User: Which surface does the binder cover on this dUTP diphosphatase from an unclassified Desulfotomaculum?

Target: MSCNSVKINAIPLQHIVALPKYAHEDGGDAAADAFAAVIEPVDILPGETCIIPLGFKIQVPDGFMLAILARSGLAAEGIQVPNSPGVVDGNYRGEVCALLYNSLRDKVFTVSRGDRICQVALIPVFNIKWNVVNELPETSRGAGGFGSTGTDIK

Starting minibinder, 67 residues: MAGYVLVIYRDGEVRIERAEEPDRAMYRVYQEDGRGVRQVIYAPTREAAEAALRRFRRRHPEIFRRR

Modelled complex:
């Protein structure tokens, strides 16, 4: 039994490798690894941004989004998610995909079928109702001018 | 942010389209034609998209040859 789980409807497509998987079974991971569902390897040349399918559709529940995040190992090798985080919300019913950008100057990055190319996380989201005011309450930091060289606030 | 989306199909068809929201346009390509799509590449200008196509054709000439 996991107290951090949300049940979500998903449709695996014919080309899927696997639904995203958490690395650790104890439920401590914030994000699950997602697998490239390409048929042929896709080369992402230096400076290119490509879209890579993940092979499934998802029904994101109201009040949540699915975030698509870079993996730290790939980010260290120069492969970025340029719209990080990617946002999938409850209005989207297409195939979940990741955008990948190759920031290296002279090295091609090849995405092979089944590569762990990004992570996904389910994140609660809230709309903002703005309450416009003329001033904000002071805080100890905002009012705490000690010392020898404060900047005057006018 | 506007840009261009280069779509390369497995049968050698190619499209370059201007998009006001390129990320949404790239997703729609997979929604509409995912089975026949070989690769989709973003470029900030049409010239960059055409250069990317030339690089792709050099790397994958077999896709553009008719049997």
């Amino acid at each position: 039994m996991s107290c951090n789980s949300v049940k979500i409807n998903a449709i695996p497509l014919q080309h899927i490798v696997a639904l995203p998987k958490y690395a650790h079974e104890d439920g401590g991971d914030a994000a699950a690894d997602a697998f490239a569902a390409v048929i042929e390897p896709v080369d992402i040349l230096p400076g290119e941004t490509c879209i890579i399918p993940l092979g499934f559709k998802i029904q994101v529940p109201d009040g949540f989004m699915l975030a698509i995040l870079a993996r730290s190992g790939l980010a260290a090798e120069g492969i970025q998610v340029p719209n990080s985080p990617g946002v999938v919300d409850g209005n989207y019913r297409g195939e979940v995909c990741a955008l990948l950008y190759n920031s290296l100057r002279d090295k091609v990055f090849t995405v092979s079928r089944g590569d762990r190319i990004c992570q996904v996380a389910l994140i609660p989201v809230f709309n903002i109702k703005w309450n416009v005011v003329n001033e904000l309450p002071e805080t100890s930091r905002g009012a705490g001018g000690f010392g020898s060289t404060g900047t005057d606030i006018k | 942010m506007a840009g261009y989306v280069l779509v390369i199909y497995r049968d050698g068809e190619v499209r370059i389209e201007r998009a006001e929201e390129p990320d949404r346009a790239m997703y729609r390509v997979y929604q509409e034609d995912g089975r026949g799509v070989r690769q989709v590449i973003y470029a900030p200008t049409r010239e960059a998209a055409e250069a990317a196509l030339r690089r792709f054709r050099r790397r994958h000439p077999e896709i553009f040859r008719r049997r």

Reply: It covers a hydrophobic patch formed by the target's Cys50, Ile51, Pro53, Cys97 and Leu99, beside an acidic stretch carrying Glu40, Asp43 and Glu48. The binder's first helix lies on the patch, its third strand pairs with the target's backbone at Thr49, and its second helix faces Asp43 and Glu48. All structures and binding changes here are computed predictions, not experimental observations.

Each variant is compared with the template, the best design so far. Substituted residues are the binder's, and the partners they touch are the target's.

User: What happens with glutamate in place of Gln39 and phenylalanine in place of Tyr42?

Reply: Gln39 packs on Val42 and hydrogen-bonds to the Asp43 backbone, while Tyr42 pairs with Thr49. The modelled interface deteriorates sharply. Phe42 preserves the pairing, but Glu39 loses its hydrogen bond, as does the binder's Arg38. An added negative charge probably suits this acidic stretch poorly.

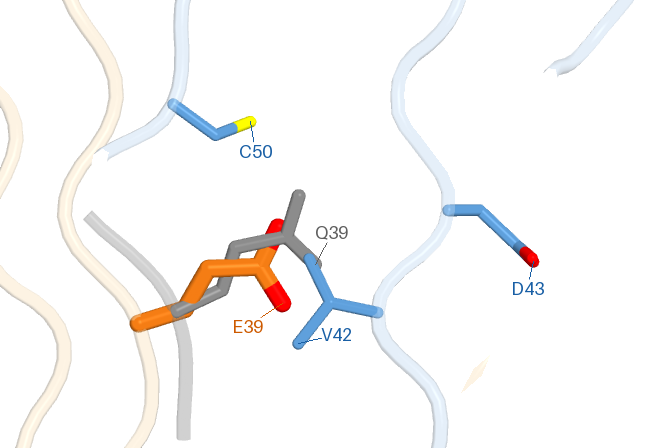
Glutamate in place of Gln39 near Val42 and Asp43, with the old side chain gray, the new one orange and target residues blue. Dashes in these pictures mark polar contacts in a single prediction; the description keeps to bonds found in a majority of the models.

User: And arginine in place of Met26, with valine in place of Ile41?

Reply: Met26 rests on Cys50, Ile51 and Leu99, and Ile41 on Glu48. Predicted binding is about the same, so the template stays. The pose shifts: Arg26 forms a salt bridge with Asp89 and packs on Tyr92, while Val41 only grazes the target. New contacts may offset those lost.

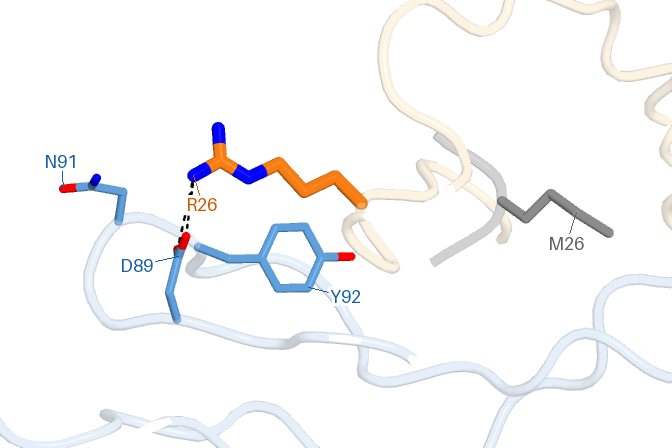
Arginine in place of Met26 near Asp89 and Tyr92, with the old binder laid onto the new pose.

User: What about phenylalanine in place of Asp23 and arginine in place of Tyr27?

Reply: Asp23 hardly reaches Leu99. Tyr27 packs on Ile51, Tyr92 and Cys97, and hydrogen-bonds to the Cys97 backbone. The modelled interface improves, and this becomes the template. Phe23 spreads over Thr49, Pro82, Asn83 and Leu99, whereas Arg27 keeps only Ile51. Burying the new ring plausibly outweighs that loss.

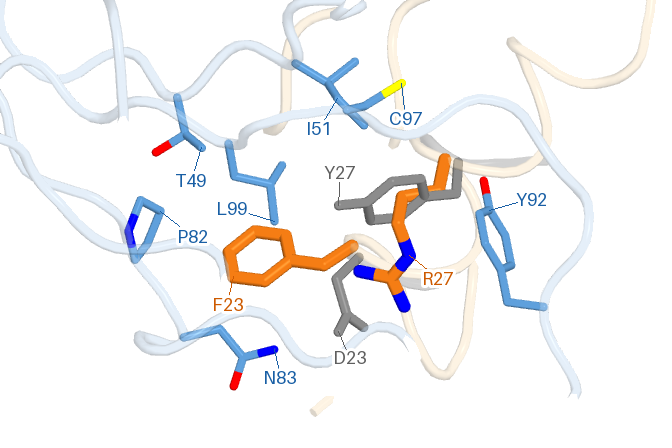
Phenylalanine in place of Asp23 and arginine in place of Tyr27, with Pro82, Leu99 and Ile51.

User: Glutamate in place of Arg10, plus isoleucine in place of Arg38?

Reply: Arg10 forms a salt bridge with Glu40; Arg38 packs on Glu40 and hydrogen-bonds to the Pro41 backbone. The variant is predicted to bind far more weakly. No reliable pose emerges, so its contacts are unknown, but replacing two positive charges with an acid and a hydrocarbon could make Glu40 repulsive.

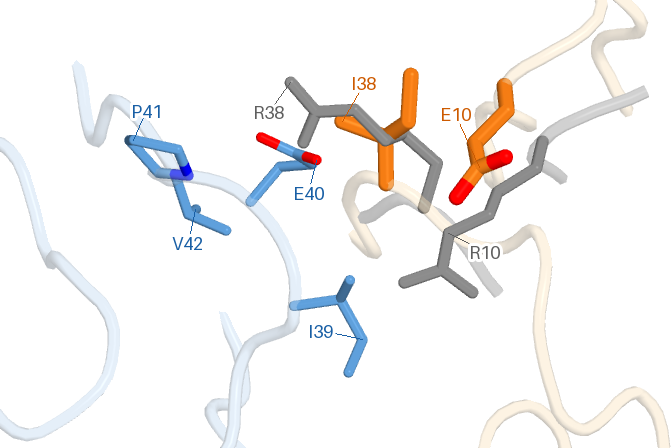
Glutamate in place of Arg10 and isoleucine in place of Arg38, near Glu40 and Pro41.

User: How does methionine in place of Phe23 fare, with serine in place of Glu32?

Reply: Phe23 lies across Thr49, Pro82, Asn83 and Leu99; Glu32 has no stable partner. The modelled interface deteriorates. Met23 reaches only Leu99 and Ser32 has no partner either, suggesting that a flexible chain covers this site less well than a ring.

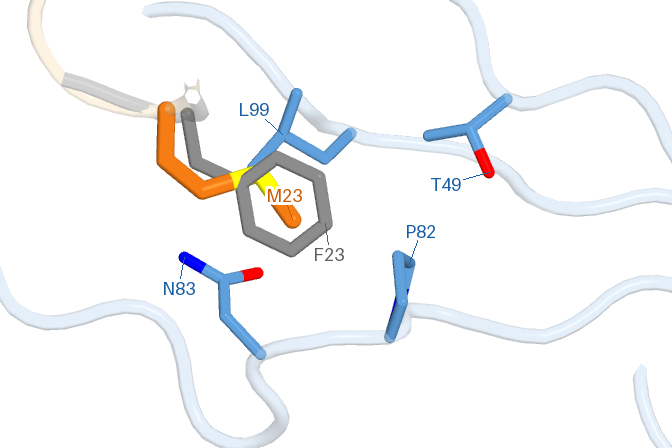
Methionine in place of Phe23, with Thr49, Pro82, Asn83 and Leu99.

User: What of methionine in place of Tyr30 and proline in place of Arg35?

Reply: Tyr30 sits on Ile51, Pro53 and Cys97, while Arg35 just brushes Gln14. This variant is predicted to bind more tightly, and both substitutions are carried forward. Met30 keeps the same partners and Pro35 has none, so the contacts leave the gain unexplained.

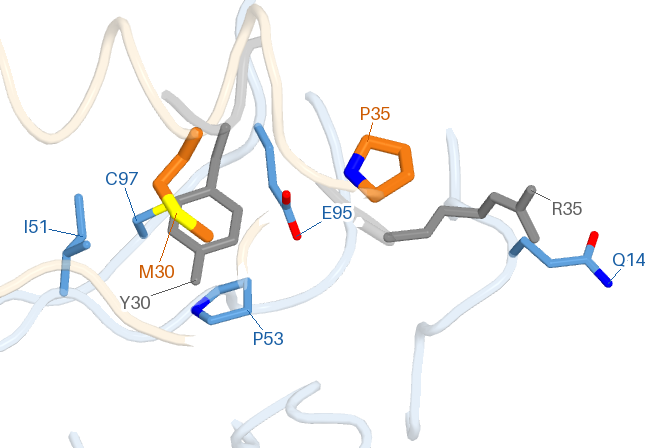
Methionine in place of Tyr30 and proline in place of Arg35, with Ile51, Pro53, Cys97 and Gln14.

User: Suppose tyrosine goes in place of Met30, Gln31 and His60?

Reply: Met30 covers Ile51, Pro53 and Cys97, Gln31 touches Gly94 and hydrogen-bonds to the Glu95 backbone, and His60 skims Asp43. The modelled interface deteriorates greatly. Tyr30 keeps those partners and Tyr60 bonds to Asp43, but Tyr31 trades its hydrogen bond for packing on Arg93. The binder's Arg38 also loses its bond, so the extra bulk may unseat the helix and its neighbours.

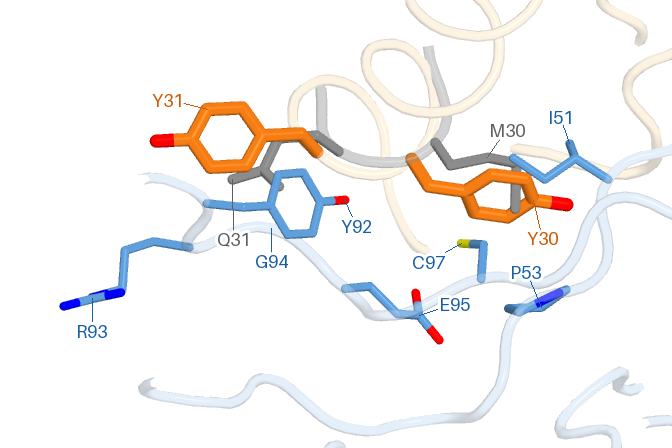
Tyrosine in place of Met30 and Gln31, with Ile51, Arg93, Gly94 and Glu95.

User: Asparagine in place of Arg10, and tyrosine in place of Gln39?

Reply: Arg10 pairs with Glu40, and Gln39 bonds to the Asp43 backbone. Much weaker binding is predicted. Asn10 has no lasting contact, while Tyr39 packs on Val42 and Cys50 and bonds to Glu48 instead. That apparently cannot replace the two lost interactions.

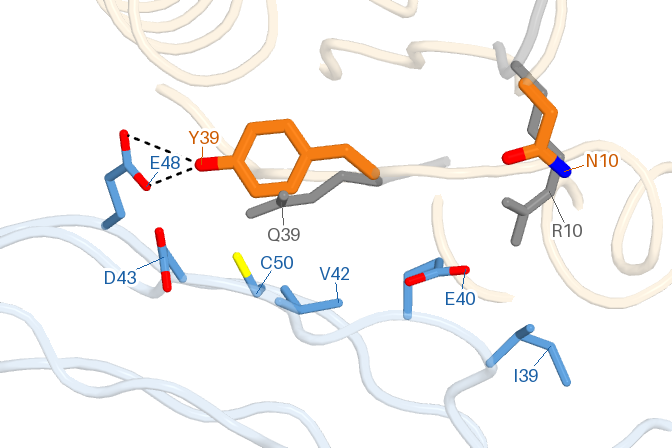
Asparagine in place of Arg10 and tyrosine in place of Gln39, with Glu40, Asp43 and Glu48.

User: And tyrosine in place of both Gln31 and Arg59?

Reply: Gln31 bonds to the Glu95 backbone; Arg59 packs on Leu45 and forms a salt bridge with Asp43. The modelled interface deteriorates markedly. Tyr31 rests on Gly94 and Tyr59 on Asp43 and Val108, but both polar links vanish, and either loss could be responsible.

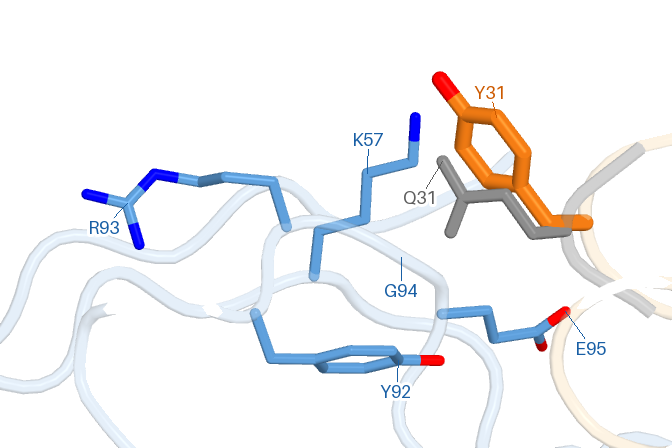
Tyrosine in place of Gln31, near Gly94 and Glu95.

User: What about phenylalanine in place of Arg27, serine in place of Ala52 and glycine in place of Arg66?

Reply: Arg27 packs only on Ile51, Ala52 scarcely meets Glu48, and Arg66 has no stable partner. The modelled interface improves, giving a new template. Phe27 covers Ile51, Cys97 and Leu99, Ser52 hydrogen-bonds to Glu48, and Gly66 stays clear. Fuller hydrophobic packing and the added bond could both contribute.

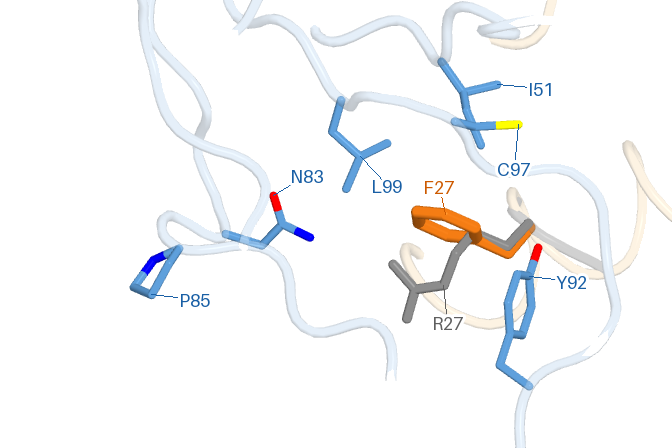
Phenylalanine in place of Arg27, with Ile51, Cys97 and Leu99.

User: Phenylalanine in place of Met30, with leucine in place of Arg38?

Reply: Met30 lies on Ile51, Pro53 and Cys97, and Arg38 holds Glu40 and Pro41. The variant is predicted to bind much more weakly. Phe30 retains its partners, but Leu38 loses contact and the binder's Arg10 lets go of Glu40, which points toward the missing arginine.

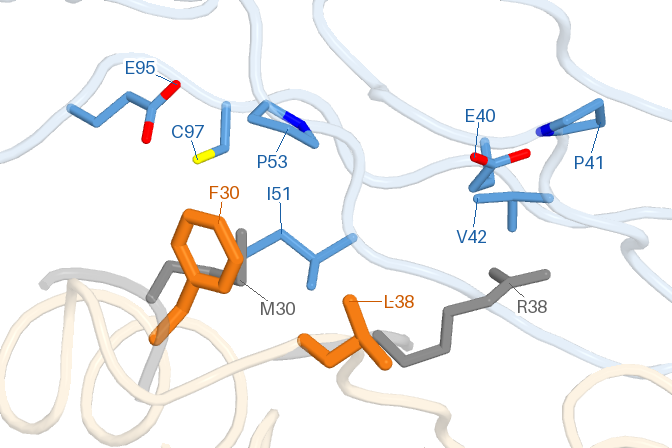
Phenylalanine in place of Met30 and leucine in place of Arg38, with Ile51, Glu40 and Pro41.

User: How about asparagine in place of Phe27 and threonine in place of Ile41?

Reply: Phe27 covers Ile51, Cys97 and Leu99, and Ile41 touches Glu48. The modelled interface is essentially unchanged, and the template stands. Asn27 keeps Ile51 and hydrogen-bonds to Tyr92, Thr41 adds Cys50, and the binder's Arg55 gains a salt bridge with Asp43. These gains may balance the lost packing.

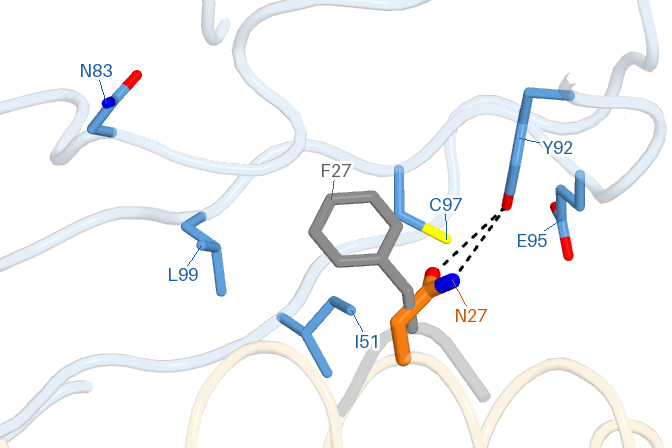
Asparagine in place of Phe27, with Ile51, Tyr92, Cys97 and Leu99.

User: Tryptophan in place of Met30, and glutamine in place of Arg38?

Reply: Met30 packs around Ile51, while Arg38 meets Glu40 and the Pro41 backbone. The modelled interface deteriorates severely. Trp30 adds a hydrogen bond to Glu95, yet Gln38 finds no steady partner and the binder's Arg10 again loses its salt bridge. Polarity alone seems not to replace arginine, though the large ring may share the blame.

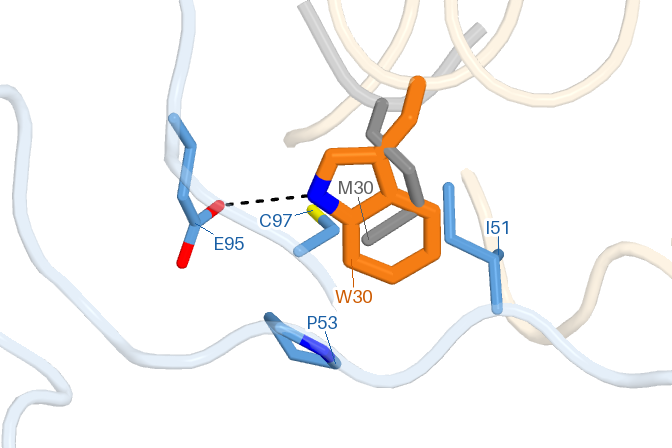
Tryptophan in place of Met30, with Ile51, Pro53, Glu95 and Cys97.

User: What follows from tyrosine in place of Phe27 and alanine in place of Ser52?

Reply: Phe27 sits on Ile51, Cys97 and Leu99, and Ser52 bonds to Glu48. Predicted binding holds level, so neither substitution is kept. Tyr27 preserves the packing and bonds to the Cys97 backbone, while Ala52 loses its bond. The two may cancel, or both may matter little.

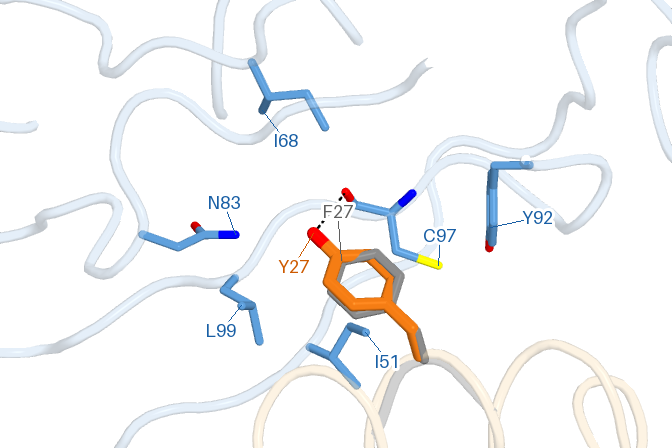
Tyrosine in place of Phe27, with Ile51, Cys97 and Leu99.

User: And aspartate in place of Phe23, with alanine in place of Ser52?

Reply: Phe23 spans Thr49, Pro82, Asn83 and Leu99; Ser52 bonds to Glu48. This pair is predicted to bind more weakly. Asp23 only grazes Leu99, and Ala52 only grazes Glu48. Since the previous variant tolerates Ala52, losing the ring is the likelier cause.

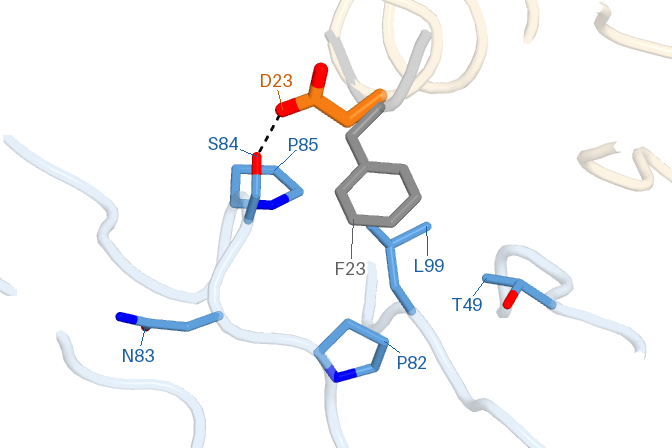
Aspartate in place of Phe23, with Thr49, Pro82, Asn83 and Leu99.

User: Leucine in place of Phe23, plus glutamate in place of Ile41?

Reply: Phe23 reaches from Leu99 to Pro82, and Ile41 packs on Glu48. The modelled interface deteriorates steeply. Leu23 keeps only Leu99, Glu41 sits close to the like-charged Glu48, and the binder's Gln31 and Gln39 lose their hydrogen bonds. Repulsion probably compounds the poorer packing.

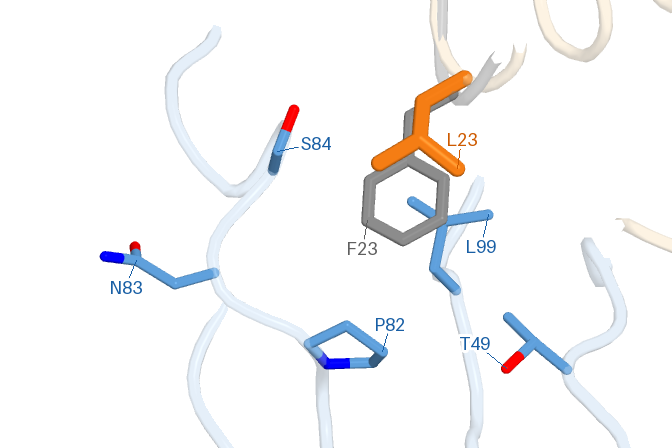
Leucine in place of Phe23, with Thr49, Pro82, Asn83 and Leu99.

User: What if leucine goes in place of both Arg10 and Phe23?

Reply: Arg10 pairs with Glu40, and Phe23 covers the site around Pro82. Weaker binding is predicted. Leu10 loses contact, and Leu23 again reaches only Leu99. The drop is smaller than with Leu23 and Glu41 together, hinting that the acid costs more than losing this salt bridge.

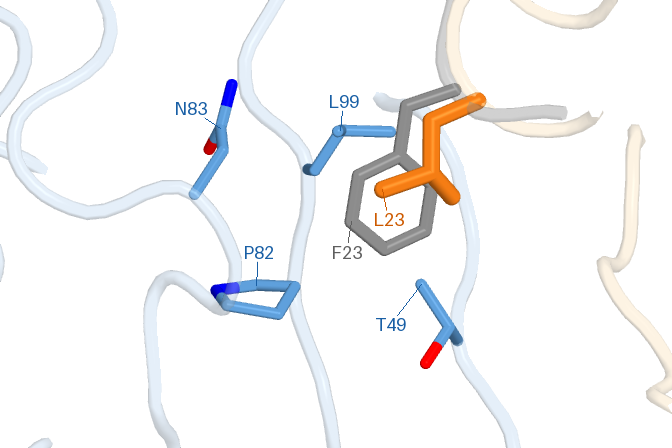
Leucine in place of Phe23, shown with Pro82, Asn83 and Leu99.

User: And leucine in place of both Met26 and Arg38?

Reply: Met26 touches Cys50, Ile51 and Leu99, while Arg38 holds Glu40 and Pro41. The variant is predicted to bind far more weakly. Leu26 retains just Ile51, and Leu38 has no lasting partner. Both losses may count, although every variant lacking Arg38 suffers a large drop.

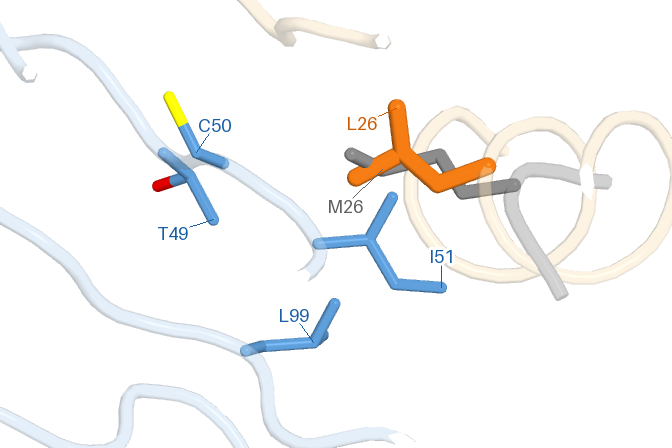
Leucine in place of Met26, with Cys50, Ile51 and Leu99.

User: Which design comes out best overall?

Reply: The template carrying Phe23, Phe27, Met30, Pro35, Ser52 and Gly66. It is predicted to bind far more tightly than the start, with a confidently modelled interface.

Its sequence: MAGYVLVIYRDGEVRIERAEEPFRAMFRVMQEDGPGVRQVIYAPTREAAEASLRRFRRRHPEIFRGR

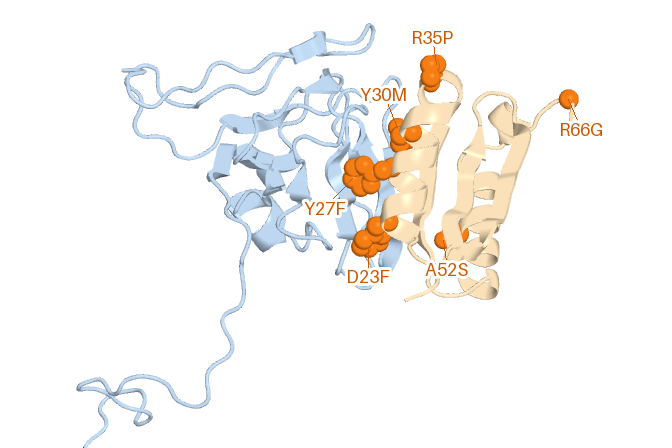
The final complex, with the target pale blue, the binder pale orange and side chains that differ from the start as orange spheres.

User: So what does this target want from a binder?

Reply: The predictions favor a hydrophobic helix face over the target's Ile51, Cys97 and Leu99: phenylalanine at binder position 23, reaching Pro82, and methionines at 26 and 30. Position 27 is more permissive, with phenylalanine, tyrosine and asparagine appearing in comparable designs. The binder's Val40 and Tyr42 pair backbone to backbone with the target's Ile51 and Thr49.

Along the acidic stretch, they favor binder arginines at 10, 38, 55 and 59, particularly 38, while glutamines at 31 and 39 bond to the target's backbone. They disfavor acids at 10, 39 and 41, smaller side chains at 23, and bulky rings at 30, 31 and 39. Because substitutions always come in groups, each single-position preference remains an inference.